Researcher: The target is a tyrosine-type recombinase/integrase from Enterobacteriaceae.

Target sequence: EEAKRGISGGIDLMEVKREEKIARETQLNNTFKDIALEWHSSKLKKWSAGYASDILEAFNKDVFPYIGKKSIAEIKPLELLNVLRRIEGRGATEKAKKVRQRCGEVFRYAIVTGRAEYNPAPDLTSAMQGHESNH

Starting minibinder: SEQISREIAAVRERLMALMRRQDEVRAAGESGSEEAREEERRLEREFQELERLLERLLRERRAQQ

Computed backbone of the complex, before any changes:
């Protein structure tokens, strides 16, 4: 049965490779999804399989349908905020914080590789269920 | 000017170094430790400072073109 499904190591490696191939084939203008998948792939060696899978699942469910095809350099703070507020609207405020953090990391990756100039995620902290840090 | 472009490159290198440091903190496996959470908060503040500086430098470079 396991040979029939090809499951090994807690993550379906064939599915991950298939998704990476699709991202390459649709890469036309550095969309958020293109960069997010590249970023995710660059972290796979450092993350547990479960952690890596959880991030991609959250992106597929809550992020990519709304901003995945937009050019990452052109995503405005309100567009990202709308993504986060959909998550908060169903009561998942801790997930919304994690998604903002992960999106911020994707934007940072884009910035250091020259594909974006601005990270909208830090600007959204005051619009979410965050707490003030002492400084 | 070429000085601004050099500063932009230096800030980008600094951001890449912070990203590597963040990966090291997370890979150390102390999830939930107060020390790891403090280091993550410190890295986040430093990220935001450098991102603001980079945005300013990029804006200045565009104004000179």
């Amino acid at each position: 049965e396991e040979a029939k499904r090809g499951i090994s190591g807690g993550i379906d490696l064939m599915e991950v490779k298939r998704e990476e191939k699709i991202a390459r084939e649709t890469q036309l203008n550095n969309t958020f999804k293109d960069i997010a998948l590249e970023w995710h792939s660059s972290k796979l060696k450092k993350w547990s399989a479960g952690y890596a899978s959880d991030i991609l699942e959250a992106f597929n469910k809550d992020v990519f349908p709304y901003i995945g095809k937009k050019s990452i350099a052109e995503i405005k703070p309100l567009e990202l905020l709308n993504v986060l507020r959909r998550i908060e609207g169903r009561g998942a405020t801790e997930k919304a914080k994690k998604v903002r953090q992960r999106c911020g990391e994707v934007f940072r990756y884009a910035i250091v590789t020259g594909r974006a100039e601005y990270n909208p995620a830090p600007d959204l902290t005051s619009a979410m269920q965050g707490h003030e840090s002492n400084h | 000017s070429e000085q601004i472009s050099r500063e932009i490159a230096a800030v980008r290198e600094r951001l890449m170094a912070l990203m590597r440091r963040q990966d090291e903190v997370r890979a150390a496996g102390e999830s939930g430790s107060e020390e790891a959470r403090e280091e993550e908060r410190r890295l986040e503040r430093e990220f935001q400072e450098l991102e603001r500086l980079l945005e300013r430098l990029l804006r200045e470079r565009r104004a000179q073109q």

Modeller: All structures and outcomes here are a model's predictions, plausible but not checked by measurement.

Researcher: What does R20->D do in the binder's first helix?

Modeller: The variant is predicted to bind more weakly, so the starting design remains the parent. Neither arginine nor aspartate holds a steady contact with the target here, and the contacts don't explain the loss.

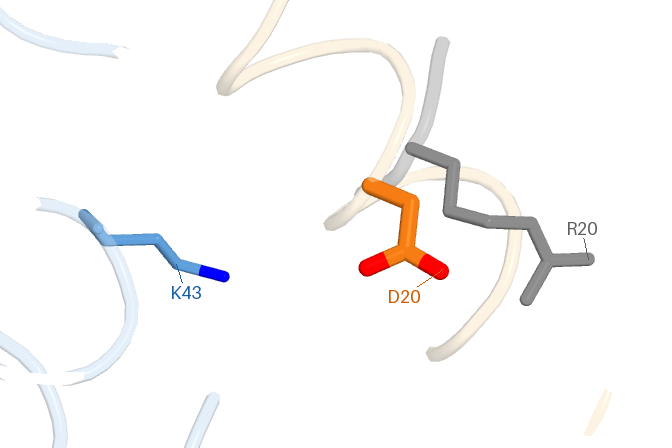
R20->D near target K43, with the old side chain gray, the new one orange and the target's residues blue. In every panel, a dashed line is a polar contact in that particular model; only those that persist from model to model count as bonds in the text.

Researcher: And F47->D, in the second helix?

Modeller: That is a large predicted loss. Binder F47 rests against target R108, whereas with aspartate the model finds no reliable binding arrangement. The ring probably gives arginine a broad surface that a small acid cannot replace.

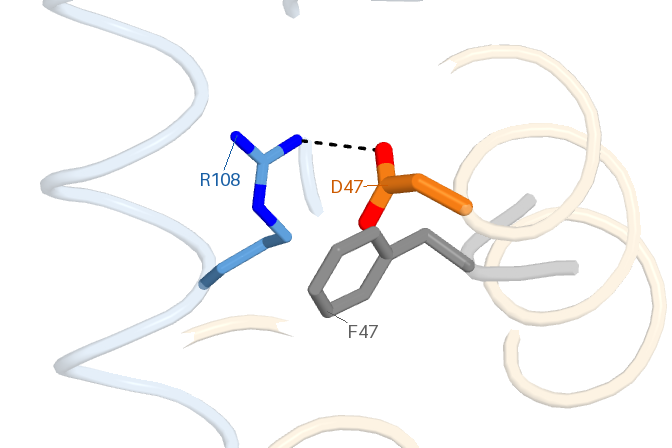
F47->D beside target R108.

Researcher: How does M19->H fare in the first helix?

Modeller: It is far inferior by the score. Methionine lies against target Y109 and V112, and the histidine variant cannot be placed with confidence. A rigid, polar ring may fit this greasy patch poorly.

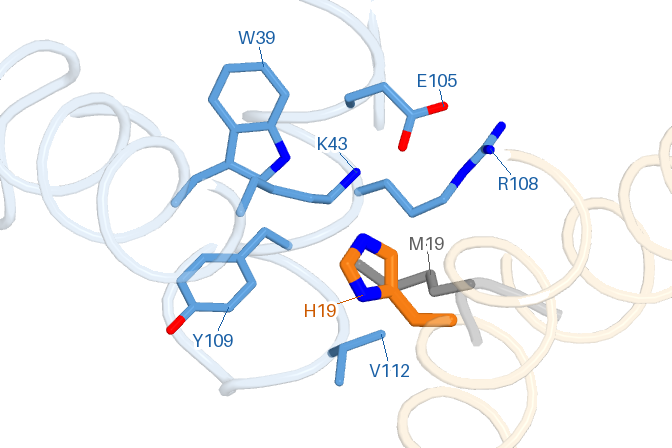
M19->H among target residues including R108, Y109 and V112.

Researcher: What about E55->D, in the second helix?

Modeller: Predicted binding is much weaker. The glutamate leans on target Y118, while aspartate leaves the docking uncertain. Since the charge is the same, the shorter reach or aspartate's poorer fit to a helix may be responsible.

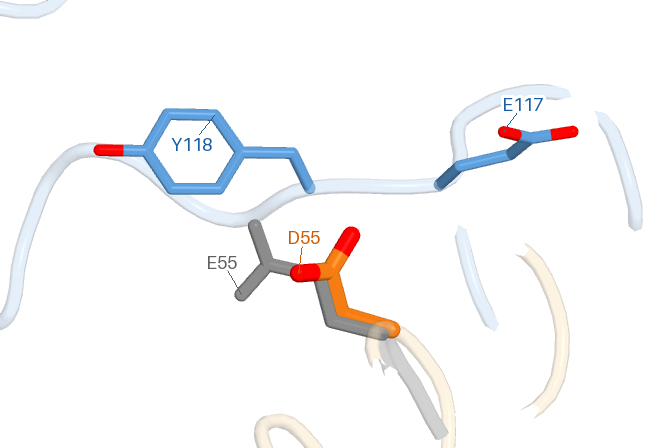
E55->D laid onto the parent's pose, with target E117 and Y118.

Researcher: And D23->E, in the first helix?

Modeller: This variant scores far below the parent. Binder D23 forms salt bridges with target K43 and K46, and also presses against the latter. With glutamate no convincing complex emerges, which suggests that these lysines need the charge precisely placed.

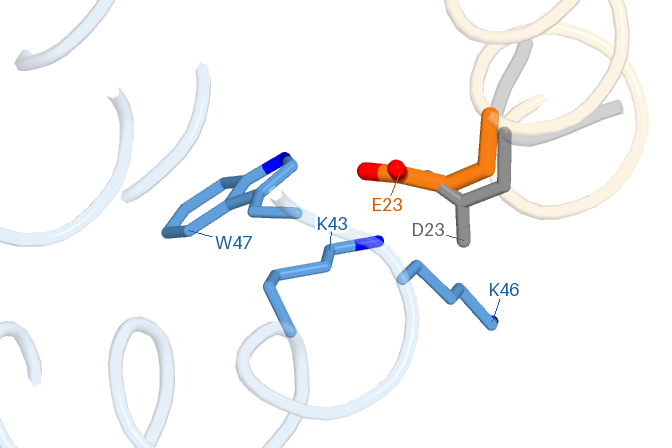
D23->E laid onto the parent's pose, with target K43, K46 and W47.

Researcher: What happens with E55->M?

Modeller: It is predicted to bind more weakly. Methionine meets target I111 instead of Y118. Elsewhere, binder D23 loses its salt bridge to target K46, binder Q48 leaves target P122, and binder E51 loses its hydrogen bond to target N119. The new contact may pull the binder slightly out of place.

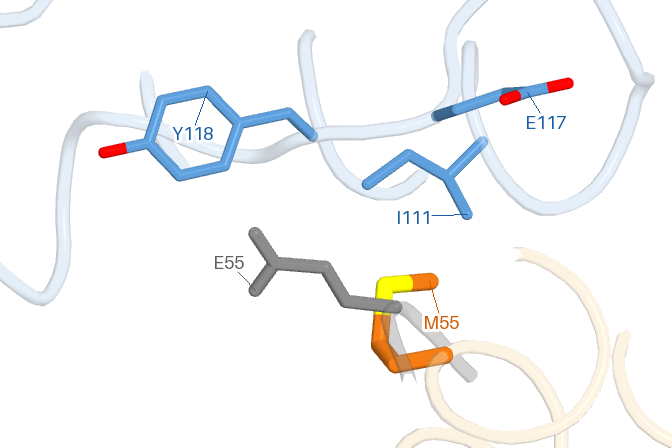
E55->M with target I111, E117 and Y118.

Researcher: How about E44->H, in the second helix?

Modeller: The predicted loss is large. Binder E44 makes a salt bridge with target R108, and the histidine variant has no dependable docked position. Histidine is mostly neutral, so it probably cannot supply that attraction.

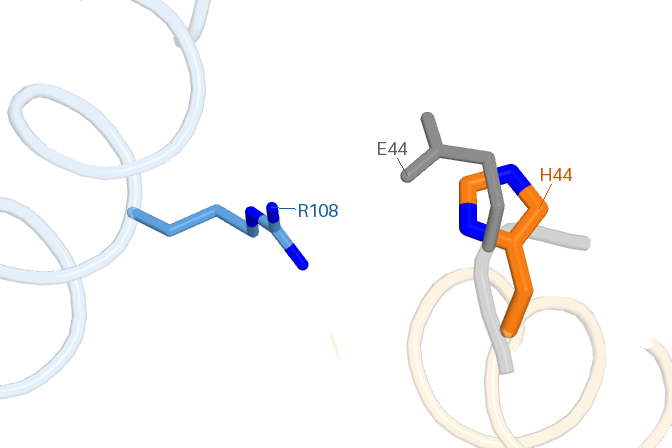
E44->H next to target R108.

Researcher: What does L15->I do in the first helix?

Modeller: It is predicted to bind far more tightly and becomes the parent. Leucine touches target V112; isoleucine keeps that contact and adds target R108, which binder M19 now also meets. The side chains are equal in size, but isoleucine branches nearer the backbone, a shape that seems to fit this spot more snugly.

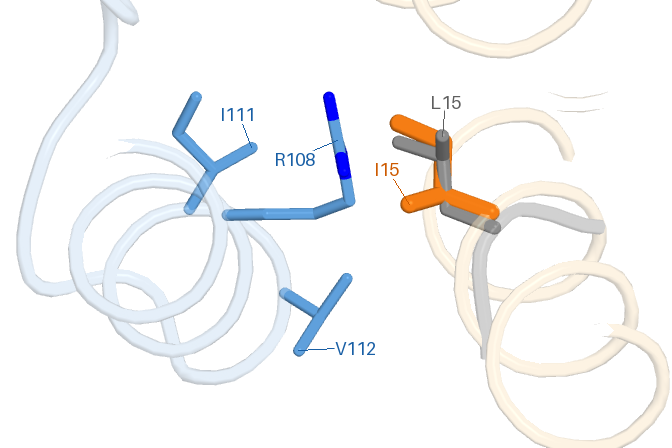
L15->I with target R108, I111 and V112.

Researcher: On that parent, what about E51->Q in the second helix?

Modeller: By the score it is far inferior. Binder E51 forms a salt bridge with target R108 and lies against target N119, hydrogen bonding to it. Glutamine trades these for a hydrogen bond to the backbone of target E117, apparently a poor substitute.

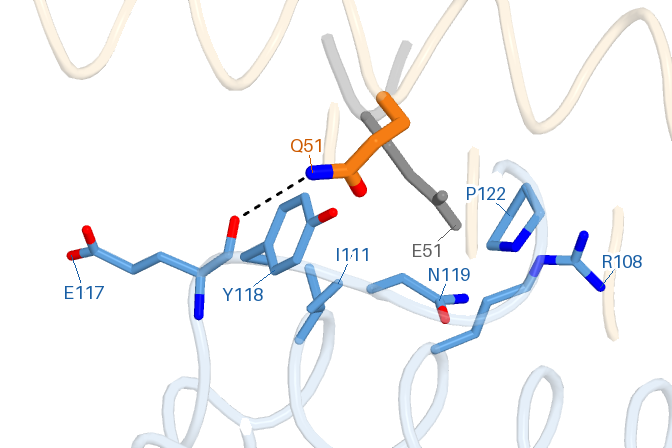
E51->Q among target residues including R108, E117 and N119.

Researcher: And E51->D?

Modeller: That too is a large predicted loss. Aspartate keeps the salt bridge to target R108 but gives up target N119. Binder D23 also settles against target K43 and loses its salt bridge to target K46. Charge alone seems insufficient here without glutamate's length.

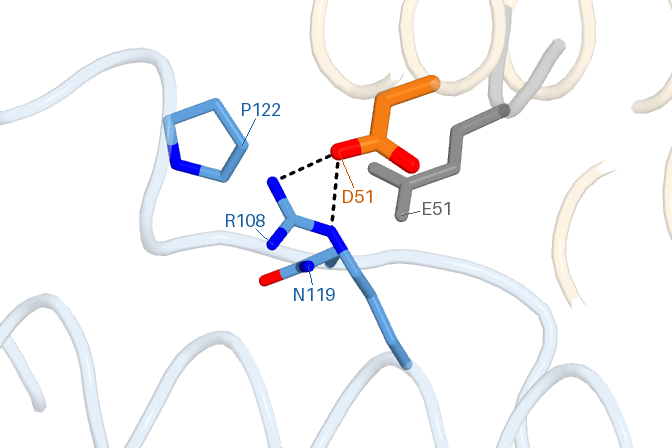
E51->D with target R108, N119 and P122.

Researcher: How does L58->K fare, further along the second helix?

Modeller: Weaker binding is predicted. Lysine rests on target E117 as leucine does, but binder R12 moves its hydrogen bond from the backbone of target I111 to that of V112, and binder E51 no longer sits snugly against target N119. These shifts may outweigh any attraction between the opposite charges.

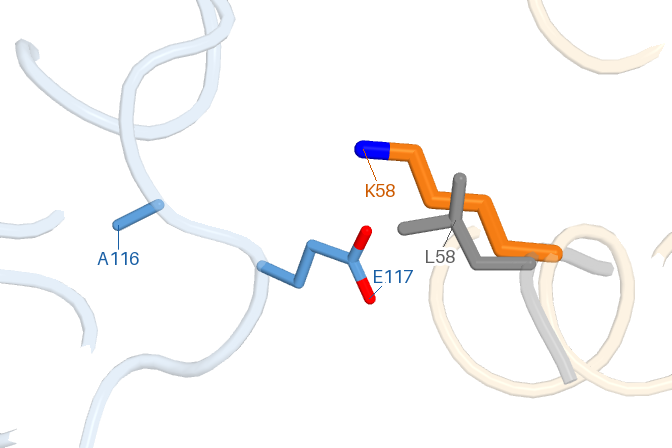
L58->K beside target A116 and E117.

Researcher: What about F47->E?

Modeller: It is predicted to bind much more weakly. The ring that covers target R108 is gone, and the model cannot settle on a complex. Both acids fare badly here, suggesting that this position needs packing surface more than a complementary charge.

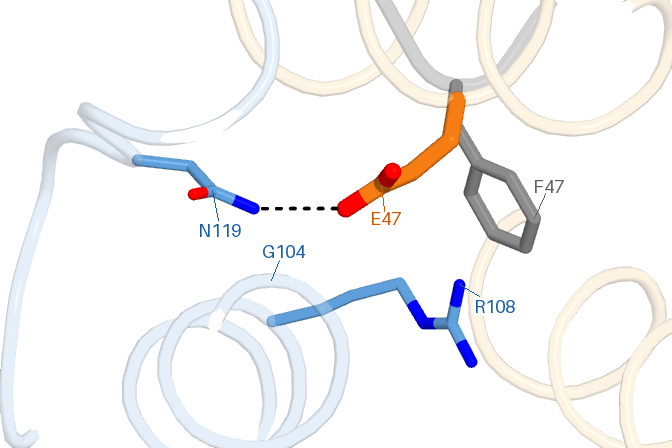
F47->E with target G104, R108 and N119.

Researcher: And E55->Y?

Modeller: That is a predicted gain, carried forward alongside I15. In the parent, binder E55 only grazes target E117 and Y118, whereas tyrosine lies firmly against both. Its broad ring probably covers this loop in a way that aspartate and methionine do not, although those swaps belong to the earlier parent.

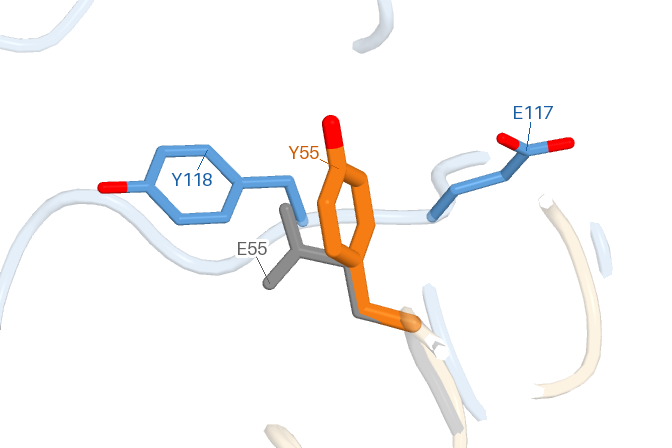
E55->Y with the old binder laid onto the new pose, beside target E117 and Y118.

Researcher: What does E51->K do?

Modeller: The variant falls far below the parent by the score. Glutamate's links to target R108 and N119 give way to an uncertain docking. Lysine likely repels the arginine, in keeping with this position's apparent need for a long acid.

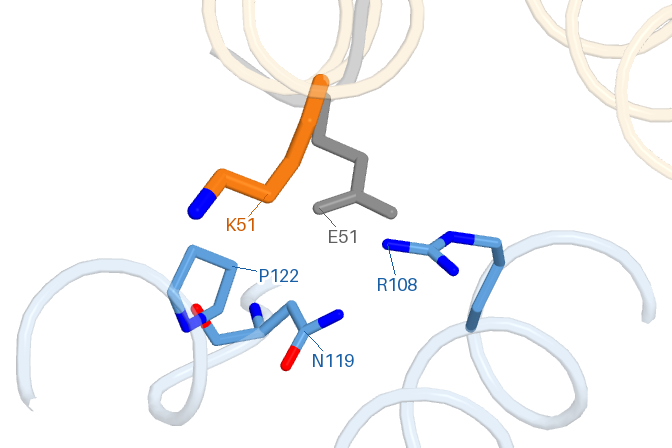
E51->K laid onto the parent's pose, with target R108, N119 and P122.

Researcher: How about A27->M, in the first helix?

Modeller: It is superior by the score and becomes the parent. Alanine makes no lasting contact, while methionine reaches target W47 and Y51. Binder R26 and E30 also come to rest on that tyrosine, R26 with a hydrogen bond. The long, nonpolar side chain appears to extend the interface onto an aromatic patch.

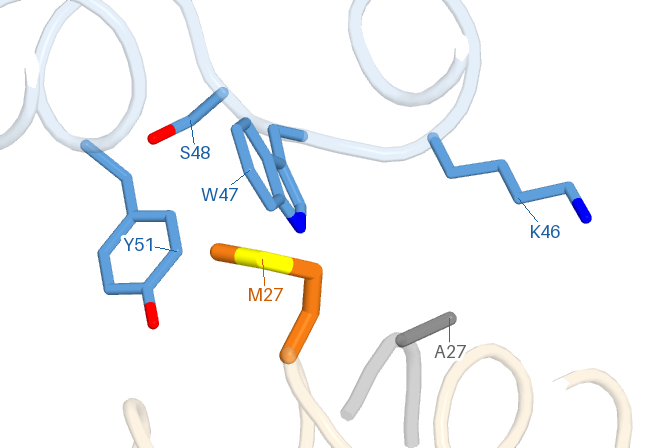
A27->M with the old binder laid onto the new pose, beside target K46, W47, S48 and Y51.

Researcher: And E44->Q?

Modeller: It is predicted to bind more weakly, so the parent stays. The salt bridge to target R108 dwindles to a glancing touch. Binder R26 leaves target Y51 and approaches the like charge of target R102, binder D23 eases off target K43, and binder M27 picks up target K46. As with histidine, the missing negative charge is the likely cause.

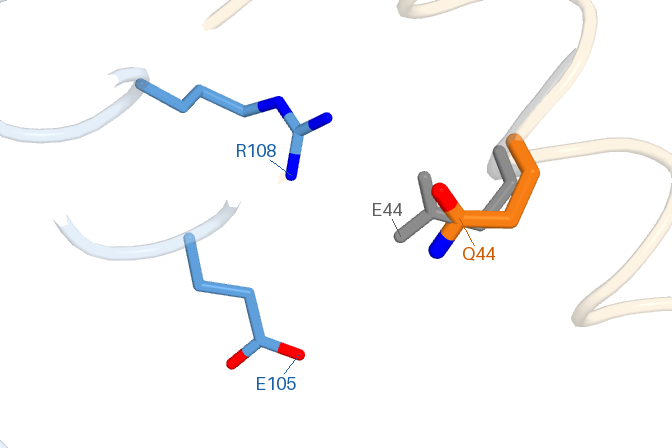
E44->Q near target E105 and R108.

Researcher: Which design is best overall?

Modeller: The one carrying L15->I/A27->M/E55->Y. It is predicted to bind far more tightly than the start, with a confidently modelled interface.

Its sequence: SEQISREIAAVRERIMALMRRQDEVRMAGESGSEEAREEERRLEREFQELERLLYRLLRERRAQQ

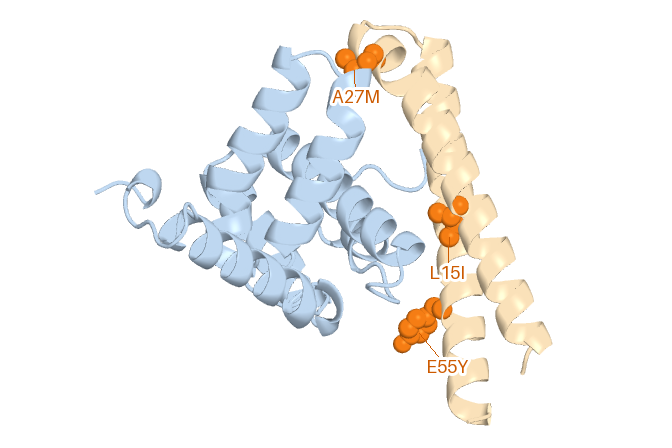
The whole final complex, with the target pale blue, the binder pale orange and the side chains from L15->I/A27->M/E55->Y as orange spheres.

Researcher: What does this target want from a binder?

Modeller: The predictions favor surrounding target R108 with both nonpolar surface and negative charge. Binder I15, M19 and F47 supply the surface, with I15 and M19 also covering target V112. Binder E44 and E51 supply the charge, and E51 has the length to reach target N119 as well.

Further out, they favor a short acid at binder position 23 for target K43 and K46, methionine at binder position 27 for target W47 and Y51, and tyrosine at binder position 55 for target E117 and Y118.

They disfavor acids in place of binder F47, histidine at 19, lysine at 58, aspartate at 20, and aspartate or methionine at 55. They also count against removing the negative charge at binder positions 44 and 51, or changing the acid's length at 23 and 51.